The nanobody (VHH) described here covered a patch on the XisI protein of a Poribacteria bacterium formed by two helices, the loops beside them and a few strand residues. That surface mixed aromatic and aliphatic side chains with acidic and basic ones. All structures and outcomes here came from computer prediction, and none was measured at the bench.

Target sequence: MDRQRVVGRDYPSIIKQILTEYSQIKPANGEFEQEVIFDDTGKHYQLLQIGWIEGKKRVFRPVIHIDIKEDRIWIQYDGIEDGVTRELLAAGIPKDKIVLGFHSPSMRKYTEYAVE

Starting nanobody: EVQLVESGGGLVQPGGSLRLSCAASGRTSSVFRMGWFRQAPGQEREFVALIKVKFGTTDYSDSAKGRFTISRDNAKNTVYLQMNSLKPEDTGVYFCAARAFLSKDWDYWGQGTQVTVSS

The predicted pose of the binder on its target:
């Protein structure tokens, strides 16, 4: 039996909940906001940081970007220093369903996560 | 700013237990992680445990795993460190620390609470 079927969880719903919770954390600098962008058709899920540095320098950048490809969760960008993977694991997503997409293919074999 | 106040330290016998508390006040809405560090005399400050306060996910040092539990009460802006099976090498000053979202380092520190494990 596939772990995806046994879990019975909707991966998009888990990812969207985690990203939404991150978006609610107030930045230390009040000039920043976080926005989420969810594309359920394409299976793309992103948390963005938008704002200004000292009122002069524009900030517009990803904080987290996750794709679902087939039955794998690809973390394409993770600006969370100790990783968003801990929240995915705590939600019951197995390590072999998570790909650290920000690592090169050759580097992924040295992690405990899926290589593809 | 964020202020952190530790409590619960004291003298305890080997094998005993203590529960440390760290109350956060001020601009706590930006706090992403809270954690505990400790420092014995003449030693570098070392990581003990952390919690992502919004999510409840935790991490522990090797020396803390299995004996210590970090937990939170978000209504009180407080984290706890339950320390069981205490050993003399756990003796030191325990510091609460907090880290803002997307910060590169631990931004806020308490003044520390002494834990002494001896007979």
């Amino acid at each position: 039996m596939d772990r995806q079927r046994v879990v019975g969880r909707d991966y998009p719903s888990i990812i969207k909940q985690i990203l939404t919770e991150y978006s609610q954390i107030k930045p230390a600098n009040g000039e920043f906001e976080q926005e989420v962008i969810f594309d359920d058709t394409g299976k793309h899920y992103q948390l963005l940081q938008i704002g200004w540095i000292e009122g002069k320098k524009r900030v517009f950048r990803p904080v987290i970007h996750i794709d679902i490809k087939e039955d794998r969760i690809w973390i394409q960008y993770d600006g969370i220093e100790d990783g968003v993977t801990r929240e995915l694991l705590a939600a019951g997503i197995p390590k072999d369903k998570i790909v650290l997409g920000f690592h090169s293919p050759s580097m992924r074999k040295y992690t405990e996560y899926a290589v593809e | 700013e964020v202020q952190l106040v530790e409590s619960g330290g004291g003298l305890v016998q080997p094998g005993g237990s203590l529960r440390l508390s760290c109350a956060a006040s001020g601009r706590t809405s930006s706090v992403f992680r809270m954690g505990w560090f400790r420092q014995a005399p003449g030693q570098e400050r070392e990581f003990v445990a952390l919690i992502k306060v919004k999510f409840g996910t935790t991490d522990y040092s090797d020396s803390a795993k299995g004996r210590f539990t970090i937990s939170r009460d978000n209504a009180k802006n407080t984290v706890y460190l339950q320390m069981n099976s205490l050993k003399p090498e756990d003796t030191g000053v325990y510091f609460c620390a907090a880290r803002a979202f997307l910060s590169k380092d631990w931004d806020y520190w308490g003044q520390g609470t002494q834990v002494t494990v001896s007979s």

Numbering runs sequentially along each chain and follows no antibody scheme. In the starting model, the binder's Phe32 (CDR1), Phe55 (CDR2) and Phe101 (CDR3) gathered around target Tyr22, while CDR2 also reached target Arg86 and Glu87. This sequence was the first running best, and each design was made from, and compared with, the running best of the moment.

Arg33→Lys/Lys52→Arg/Leu102→Trp, one mutation in each CDR, was predicted to bind more weakly. Arg33 had formed a salt bridge with target Asp82. Lys52 had paired with target Glu87 and hydrogen-bonded to target Tyr22 and the Gly83 backbone, while Leu102 had rested on target Val63. The variant could not be placed reliably. Charges were preserved, so altered shape or bulk may have mattered, but no mutation could be singled out.

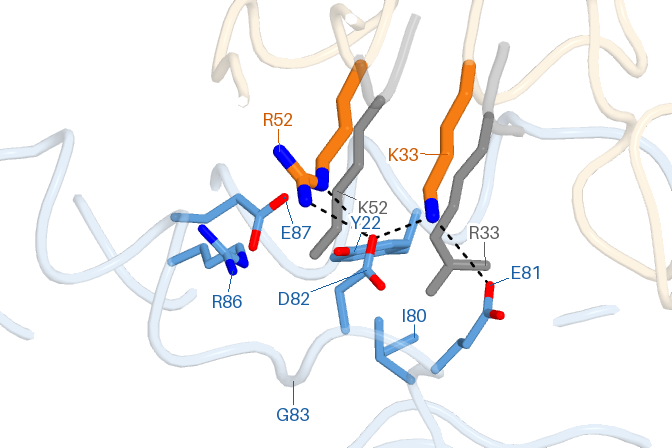
Lys52→Arg and Arg33→Lys near target Tyr22, Asp82 and Glu87, with old side chains in gray, new ones in orange and target residues in blue. These views use one predicted model apiece and draw its polar contacts as dashes; some don't hold up in repeat predictions, and the text doesn't count them.

Ser30→Gln/Phe101→Ala gave a design predicted to bind much more weakly, with no dependable pose. Ser30 in CDR1 had touched target Ala28, whereas Phe101 had lain against target Tyr22, Ile25, Gln34 and Ile80. Cutting that ring back to a methyl group probably left a largely nonpolar surface uncovered, although Gln30 may have contributed.

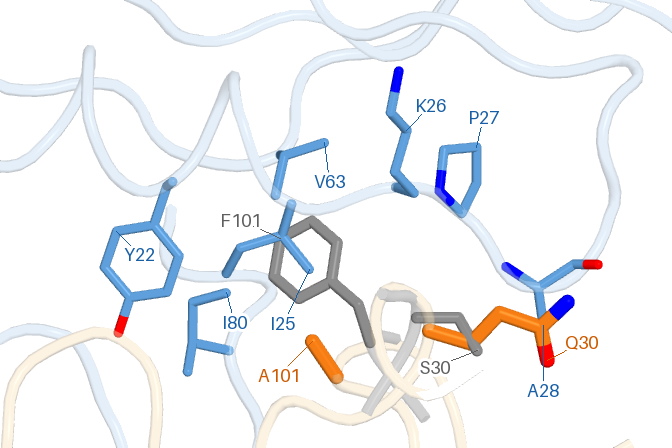
Phe101→Ala and Ser30→Gln, overlaid on the earlier design's pose, with target Tyr22, Ile25, Ala28 and Ile80.

With Phe55→Tyr/Asp59→Asn/Phe101→Tyr, binding was predicted to be weaker, and the model found no convincing arrangement. Both rings had packed on target Tyr22, and each now carried a hydroxyl that would be costly to bury without a partner. Asn59 in CDR2 also lacked the charge with which Asp59 had bridged to target Arg86. Any of these could have been responsible.

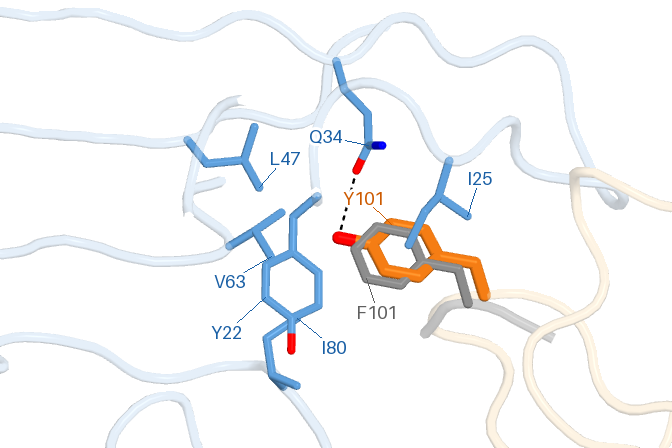
Phe101→Tyr among target Tyr22, Ile25, Gln34 and Ile80.

Leu102→Phe, alone in CDR3, was predicted to bind more weakly. Leucine had packed against Val63 on a target strand, but with phenylalanine the complex had no well-defined pose. Both side chains are hydrophobic, which suggested that the larger, flatter ring fitted this spot poorly.

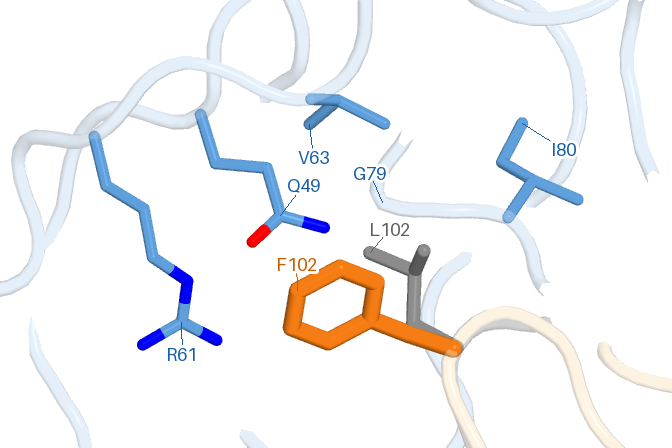
Leu102→Phe beside target Val63, Gly79 and Ile80.

Weaker binding was predicted for Lys54→Leu/Phe55→Tyr in CDR2. Lys54 had leaned on target Ile25, and Phe55 on target Glu21, Tyr22 and Glu87. Leucine removed a positive charge near an acidic area, and tyrosine added a hydroxyl to a packed ring. With the variant's placement uncertain, the two effects could not be separated.

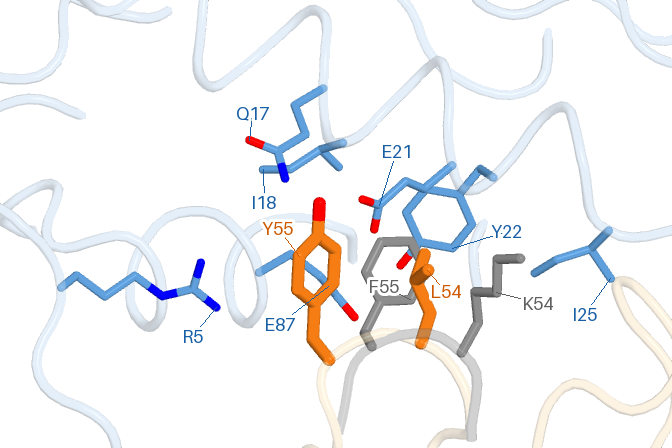
Phe55→Tyr and Lys54→Leu near target Glu21, Tyr22, Ile25 and Glu87.

The design carrying Ser30→Asp/Phe55→Leu/Thr57→Ser was predicted to bind more weakly and did not dock convincingly. It put a charge where Ser30 had met target Ala28, and a smaller side chain where Phe55 had met target Tyr22. Thr57 in CDR2 had packed on target Arg86 and Glu87 and hydrogen-bonded to the latter. Serine kept the hydroxyl but lacked the methyl group, possibly loosening that fit.

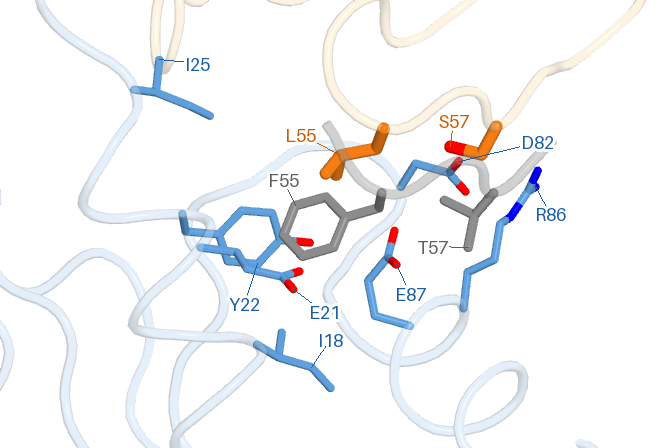
Phe55→Leu and Thr57→Ser with target Glu21, Tyr22, Arg86 and Glu87.

Thr58→Asp in CDR2 left predicted binding about the same. Threonine had only grazed target Arg86, and Asp58 hydrogen-bonded to it through the backbone. The new acid formed no salt bridge, so this side chain seemed to matter little. The mutation was not kept.

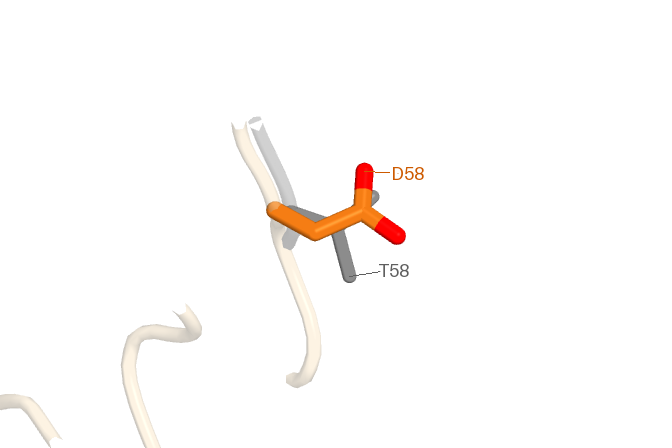
Thr58→Asp, with no target residue near enough to be drawn.

Lys52→Pro was predicted to bind about as tightly as the running best and was not kept either. Proline made no lasting contact, giving up the lysine's bonds to target Tyr22, Gly83 and Glu87. The binder's Thr57 also let go of Glu87, and its Asp59 stopped packing on target Arg86, while the backbone of its Gly56 gained a hydrogen bond to Glu87. Lys52 was apparently dispensable, perhaps because its bonds barely repaid the cost of stripping water from a charge.

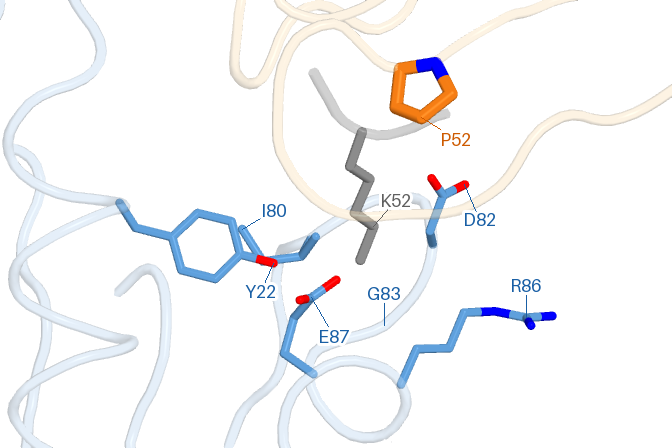
Lys52→Pro facing target Tyr22, Gly83 and Glu87.

For Phe32→Pro/Lys54→Ala, the prediction was weaker binding with no settled pose. Phe32 had covered target Tyr22, Ile25 and Ile80, and Lys54 had also touched Ile25. Both replacements removed nonpolar surface from around that isoleucine, and proline may additionally have bent CDR1 out of shape.

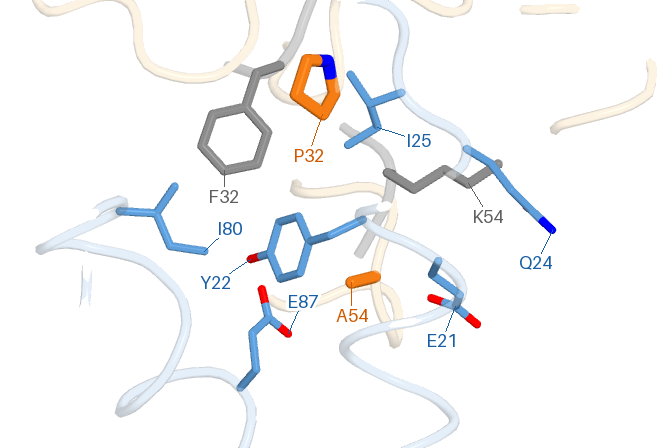
Phe32→Pro and Lys54→Ala near target Tyr22, Ile25 and Ile80.

Ser30→Gly made no appreciable difference to predicted binding. Serine's contact with target Ala28 disappeared, and glycine merely brushed target Ile25 and Lys26. That small CDR1 contact seemed to be worth little, and the starting sequence remained the running best.

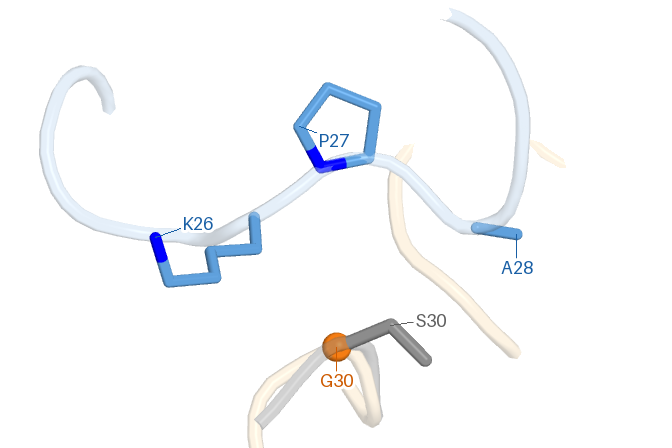
Ser30→Gly beside target Lys26, Pro27 and Ala28.

Ser29→Arg/Lys54→Arg was predicted to bind more tightly and became the running best. The pose shifted, and Arg54 in CDR2 formed a salt bridge with target Glu87, despite lying near the like charge of target Arg3. Arg29 in CDR1 gave up the serine's packing on target Lys26 and scarcely touched Ile25.

Elsewhere, the binder's Arg33 paired with target Glu81, and its Phe55 reached target Asp82 and Arg86. Contacts from binder Ser30 to target Ala28, Phe32 to Ile80 and Lys52 to Tyr22 were lost. Arginine's broad charged tip suits acidic partners, but the gain could not be assigned to Arg54 alone.

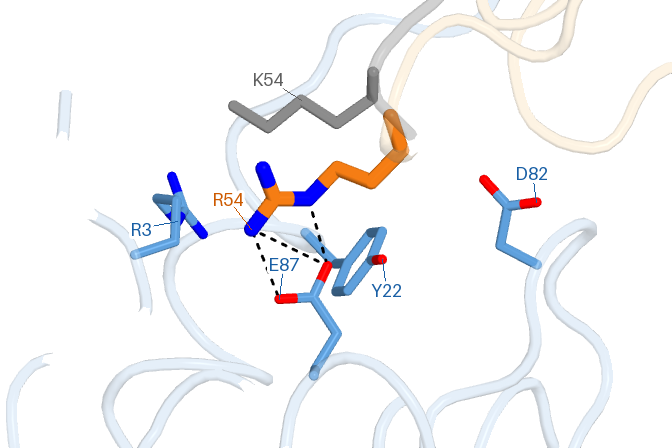
Lys54→Arg near target Arg3, Tyr22, Asp82 and Glu87, with the old binder overlaid on the new pose.

Arg29→Ser/Arg54→Lys/Phe101→Leu was predicted to bind more weakly than the new running best. The pose moved again. Ser29 returned to target Lys26, adding a backbone hydrogen bond, and Lys54 met target Gln24 and Ile25 instead of pairing with Glu87. Leu101 still packed on target Tyr22, Ile25 and Ile80 but fell short of Gln34. Undoing the two arginines could itself explain the decline, so the cost of leucine remained unclear.

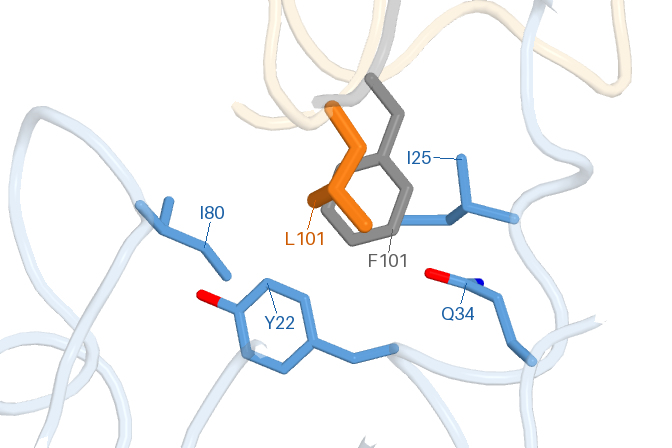
Phe101→Leu among target Tyr22, Ile25, Gln34 and Ile80.

Tighter binding was predicted for Ser30→Thr/Arg33→Gln/Phe55→Leu, which took over as the running best with both earlier arginine mutations retained. In a shifted pose, Thr30 packed on target Lys26, which serine had hardly touched. Gln33 traded the salt bridge with target Glu81 for a hydrogen bond to Asp82. Leu55 left target Asp82 and Arg86 and settled against Ile18, Glu21 and Tyr22, still touching Glu87.

The binder's Arg29 now packed on target Lys26 and joined it backbone to backbone, despite their like charges, and its Arg54 switched from target Glu87 to Glu21. A branched leucine may have suited the helix face better than a ring. However, Leu55 had also appeared in an earlier design predicted to bind more weakly, so the accompanying residues seemed to matter.

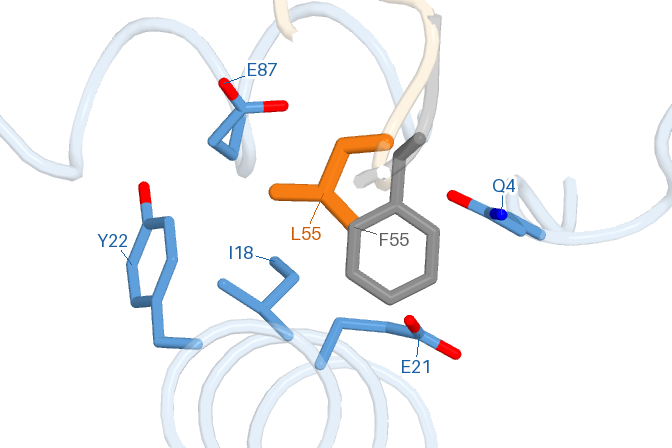
Phe55→Leu near target Ile18, Glu21, Tyr22 and Glu87, with the old binder overlaid on the new pose.

Arg54→Thr/Gly56→Phe in CDR2 was predicted to bind more weakly. Arg54 had formed a salt bridge and a hydrogen bond with target Glu21, the latter to its backbone, and had lain along Gln24 and Ile25. The short, neutral threonine kept only Ile25. Phe56, like glycine, found no stable partner. Losing the arginine was the likelier cause, though replacing glycine may also have strained the loop.

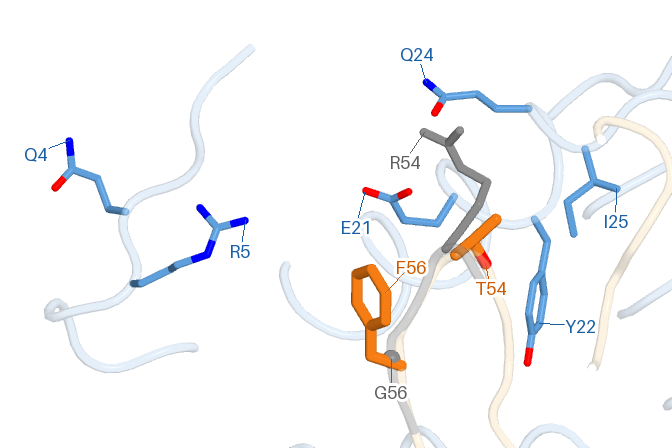
Arg54→Thr and Gly56→Phe near target Glu21, Gln24 and Ile25.

Leu50→Phe/Lys52→Glu/Arg54→Leu, all in CDR2, was predicted to bind far more weakly, and no reliable pose emerged. Lys52 had paired with target Glu87 and Arg54 with target Glu21, while Leu50 had just grazed target Asp82. Removing both positive charges and adding a negative one plausibly set the loop against this acidic surface. The bulk of Phe50 may have compounded that.

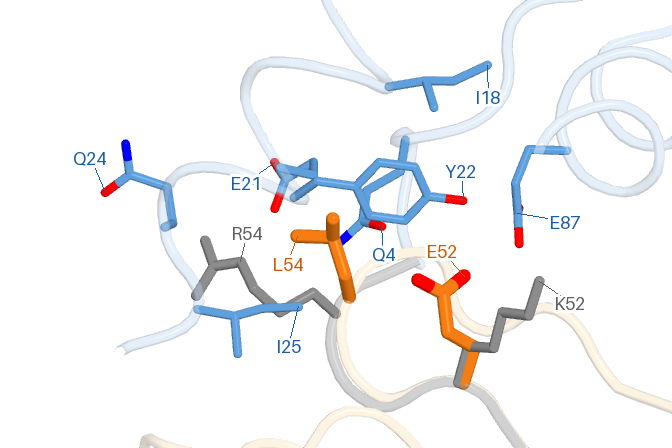
Arg54→Leu and Lys52→Glu, overlaid on the earlier design's pose, with target Glu21, Tyr22 and Glu87.

With Leu55→Phe/Leu102→Phe, predicted binding became much weaker and the pose uncertain. Leu55 had nestled against target Ile18, Glu21, Tyr22 and Glu87, and Leu102 against target Val63 and Ile80. Rings may have crowded both sites. Phe102 had already been unfavorable on its own, whereas Phe55 had been accommodated in earlier poses.

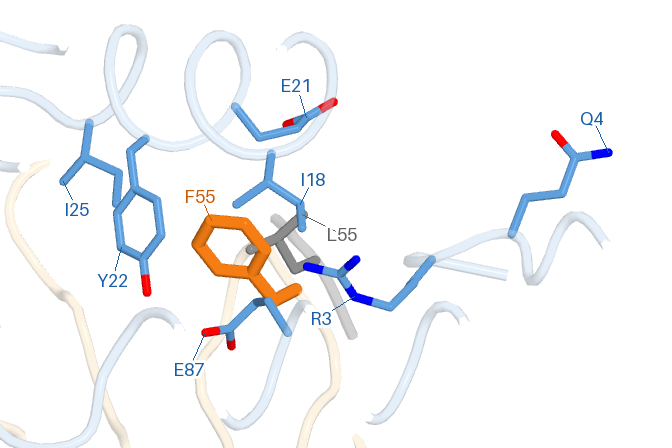
Leu55→Phe near target Ile18, Glu21, Tyr22 and Glu87.

Arg29→Ser/Gln33→Arg, which restored two starting residues in CDR1, was predicted to bind more weakly. Ser29 kept the packing and backbone bond with target Lys26 while relieving the charge repulsion. Arg33 hydrogen-bonded to the backbone of target Glu81, replacing the glutamine's bond to Asp82. The binder's Arg99 in CDR3 gained a salt bridge with Glu81, but its Leu55 slipped off target Ile18. These mixed changes did not clearly explain the outcome.

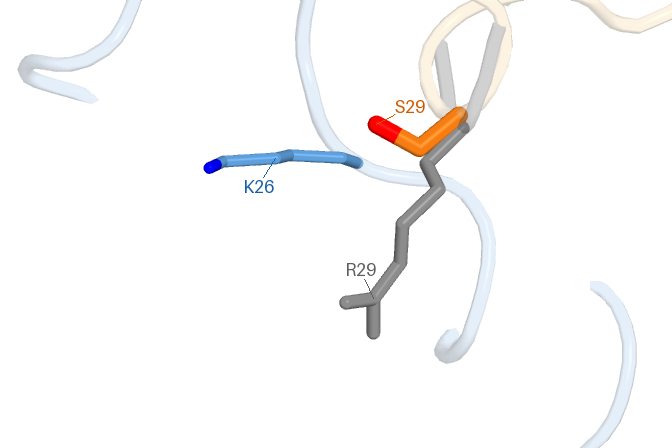
Arg29→Ser beside target Lys26.

Lys52→Gln was predicted to bind more tightly and became the running best. The salt bridge with target Glu87 vanished, and glutamine only brushed target Tyr22, Ile25 and Glu87. The binder's Thr57 gained packing on target Arg86, while contacts from binder Gln33 to target Asp82, Arg54 to the Glu21 backbone and Phe101 to Leu47 were lost. The contacts alone did not account for the gain. As the earlier proline result hinted, a neutral residue may have been cheaper to bury here than lysine.

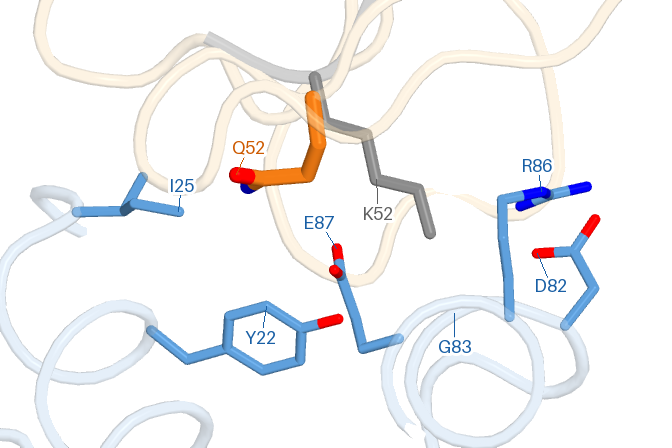
Lys52→Gln among target Tyr22, Ile25, Arg86 and Glu87.

The best design overall carried Ser29→Arg/Ser30→Thr/Arg33→Gln/Lys52→Gln/Lys54→Arg/Phe55→Leu. It had a confidently modelled interface and was predicted to bind much more tightly than the starting nanobody.

Final nanobody: EVQLVESGGGLVQPGGSLRLSCAASGRTRTVFQMGWFRQAPGQEREFVALIQVRLGTTDYSDSAKGRFTISRDNAKNTVYLQMNSLKPEDTGVYFCAARAFLSKDWDYWGQGTQVTVSS

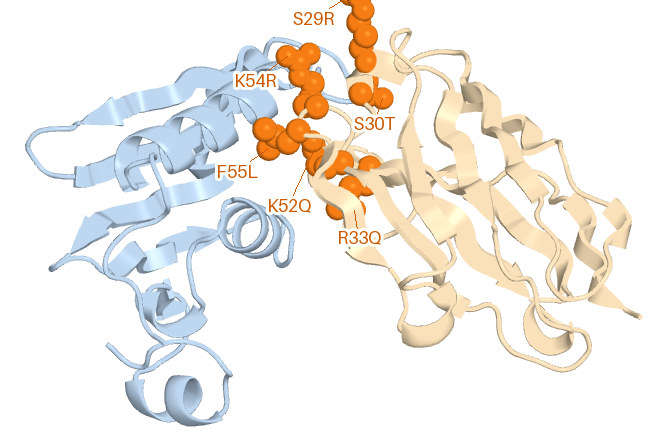
The whole final complex, with the target in pale blue, the binder in pale orange and side chains that differ from the start as orange spheres.

Taken together, the predictions favored nonpolar cover over target Tyr22, Ile25, Val63 and Ile80, supplied by the binder's Phe32, Phe101 and Leu102. In the final pose, binder Leu55 extended that cover to target Ile18. Around this center they favored Arg54 paired with target Glu21, Thr57 against target Arg86 and Glu87, Asp59 paired with Arg86, and Arg99 with target Asp82. In CDR1, Arg29 and Thr30 lay along target Lys26, and Arg27 hydrogen-bonded to the backbone of target Ala28.

Not every possible salt bridge was worth having, since the predictions preferred neutral glutamine at binder position 52 and, alongside other mutations, at 33. They disfavored an aromatic ring at 102. On evidence from combined mutations only, they also disfavored replacing Phe32 or Phe101, putting tyrosine at 55, removing the positive charge at 54, and placing an acid at 52 opposite target Glu87.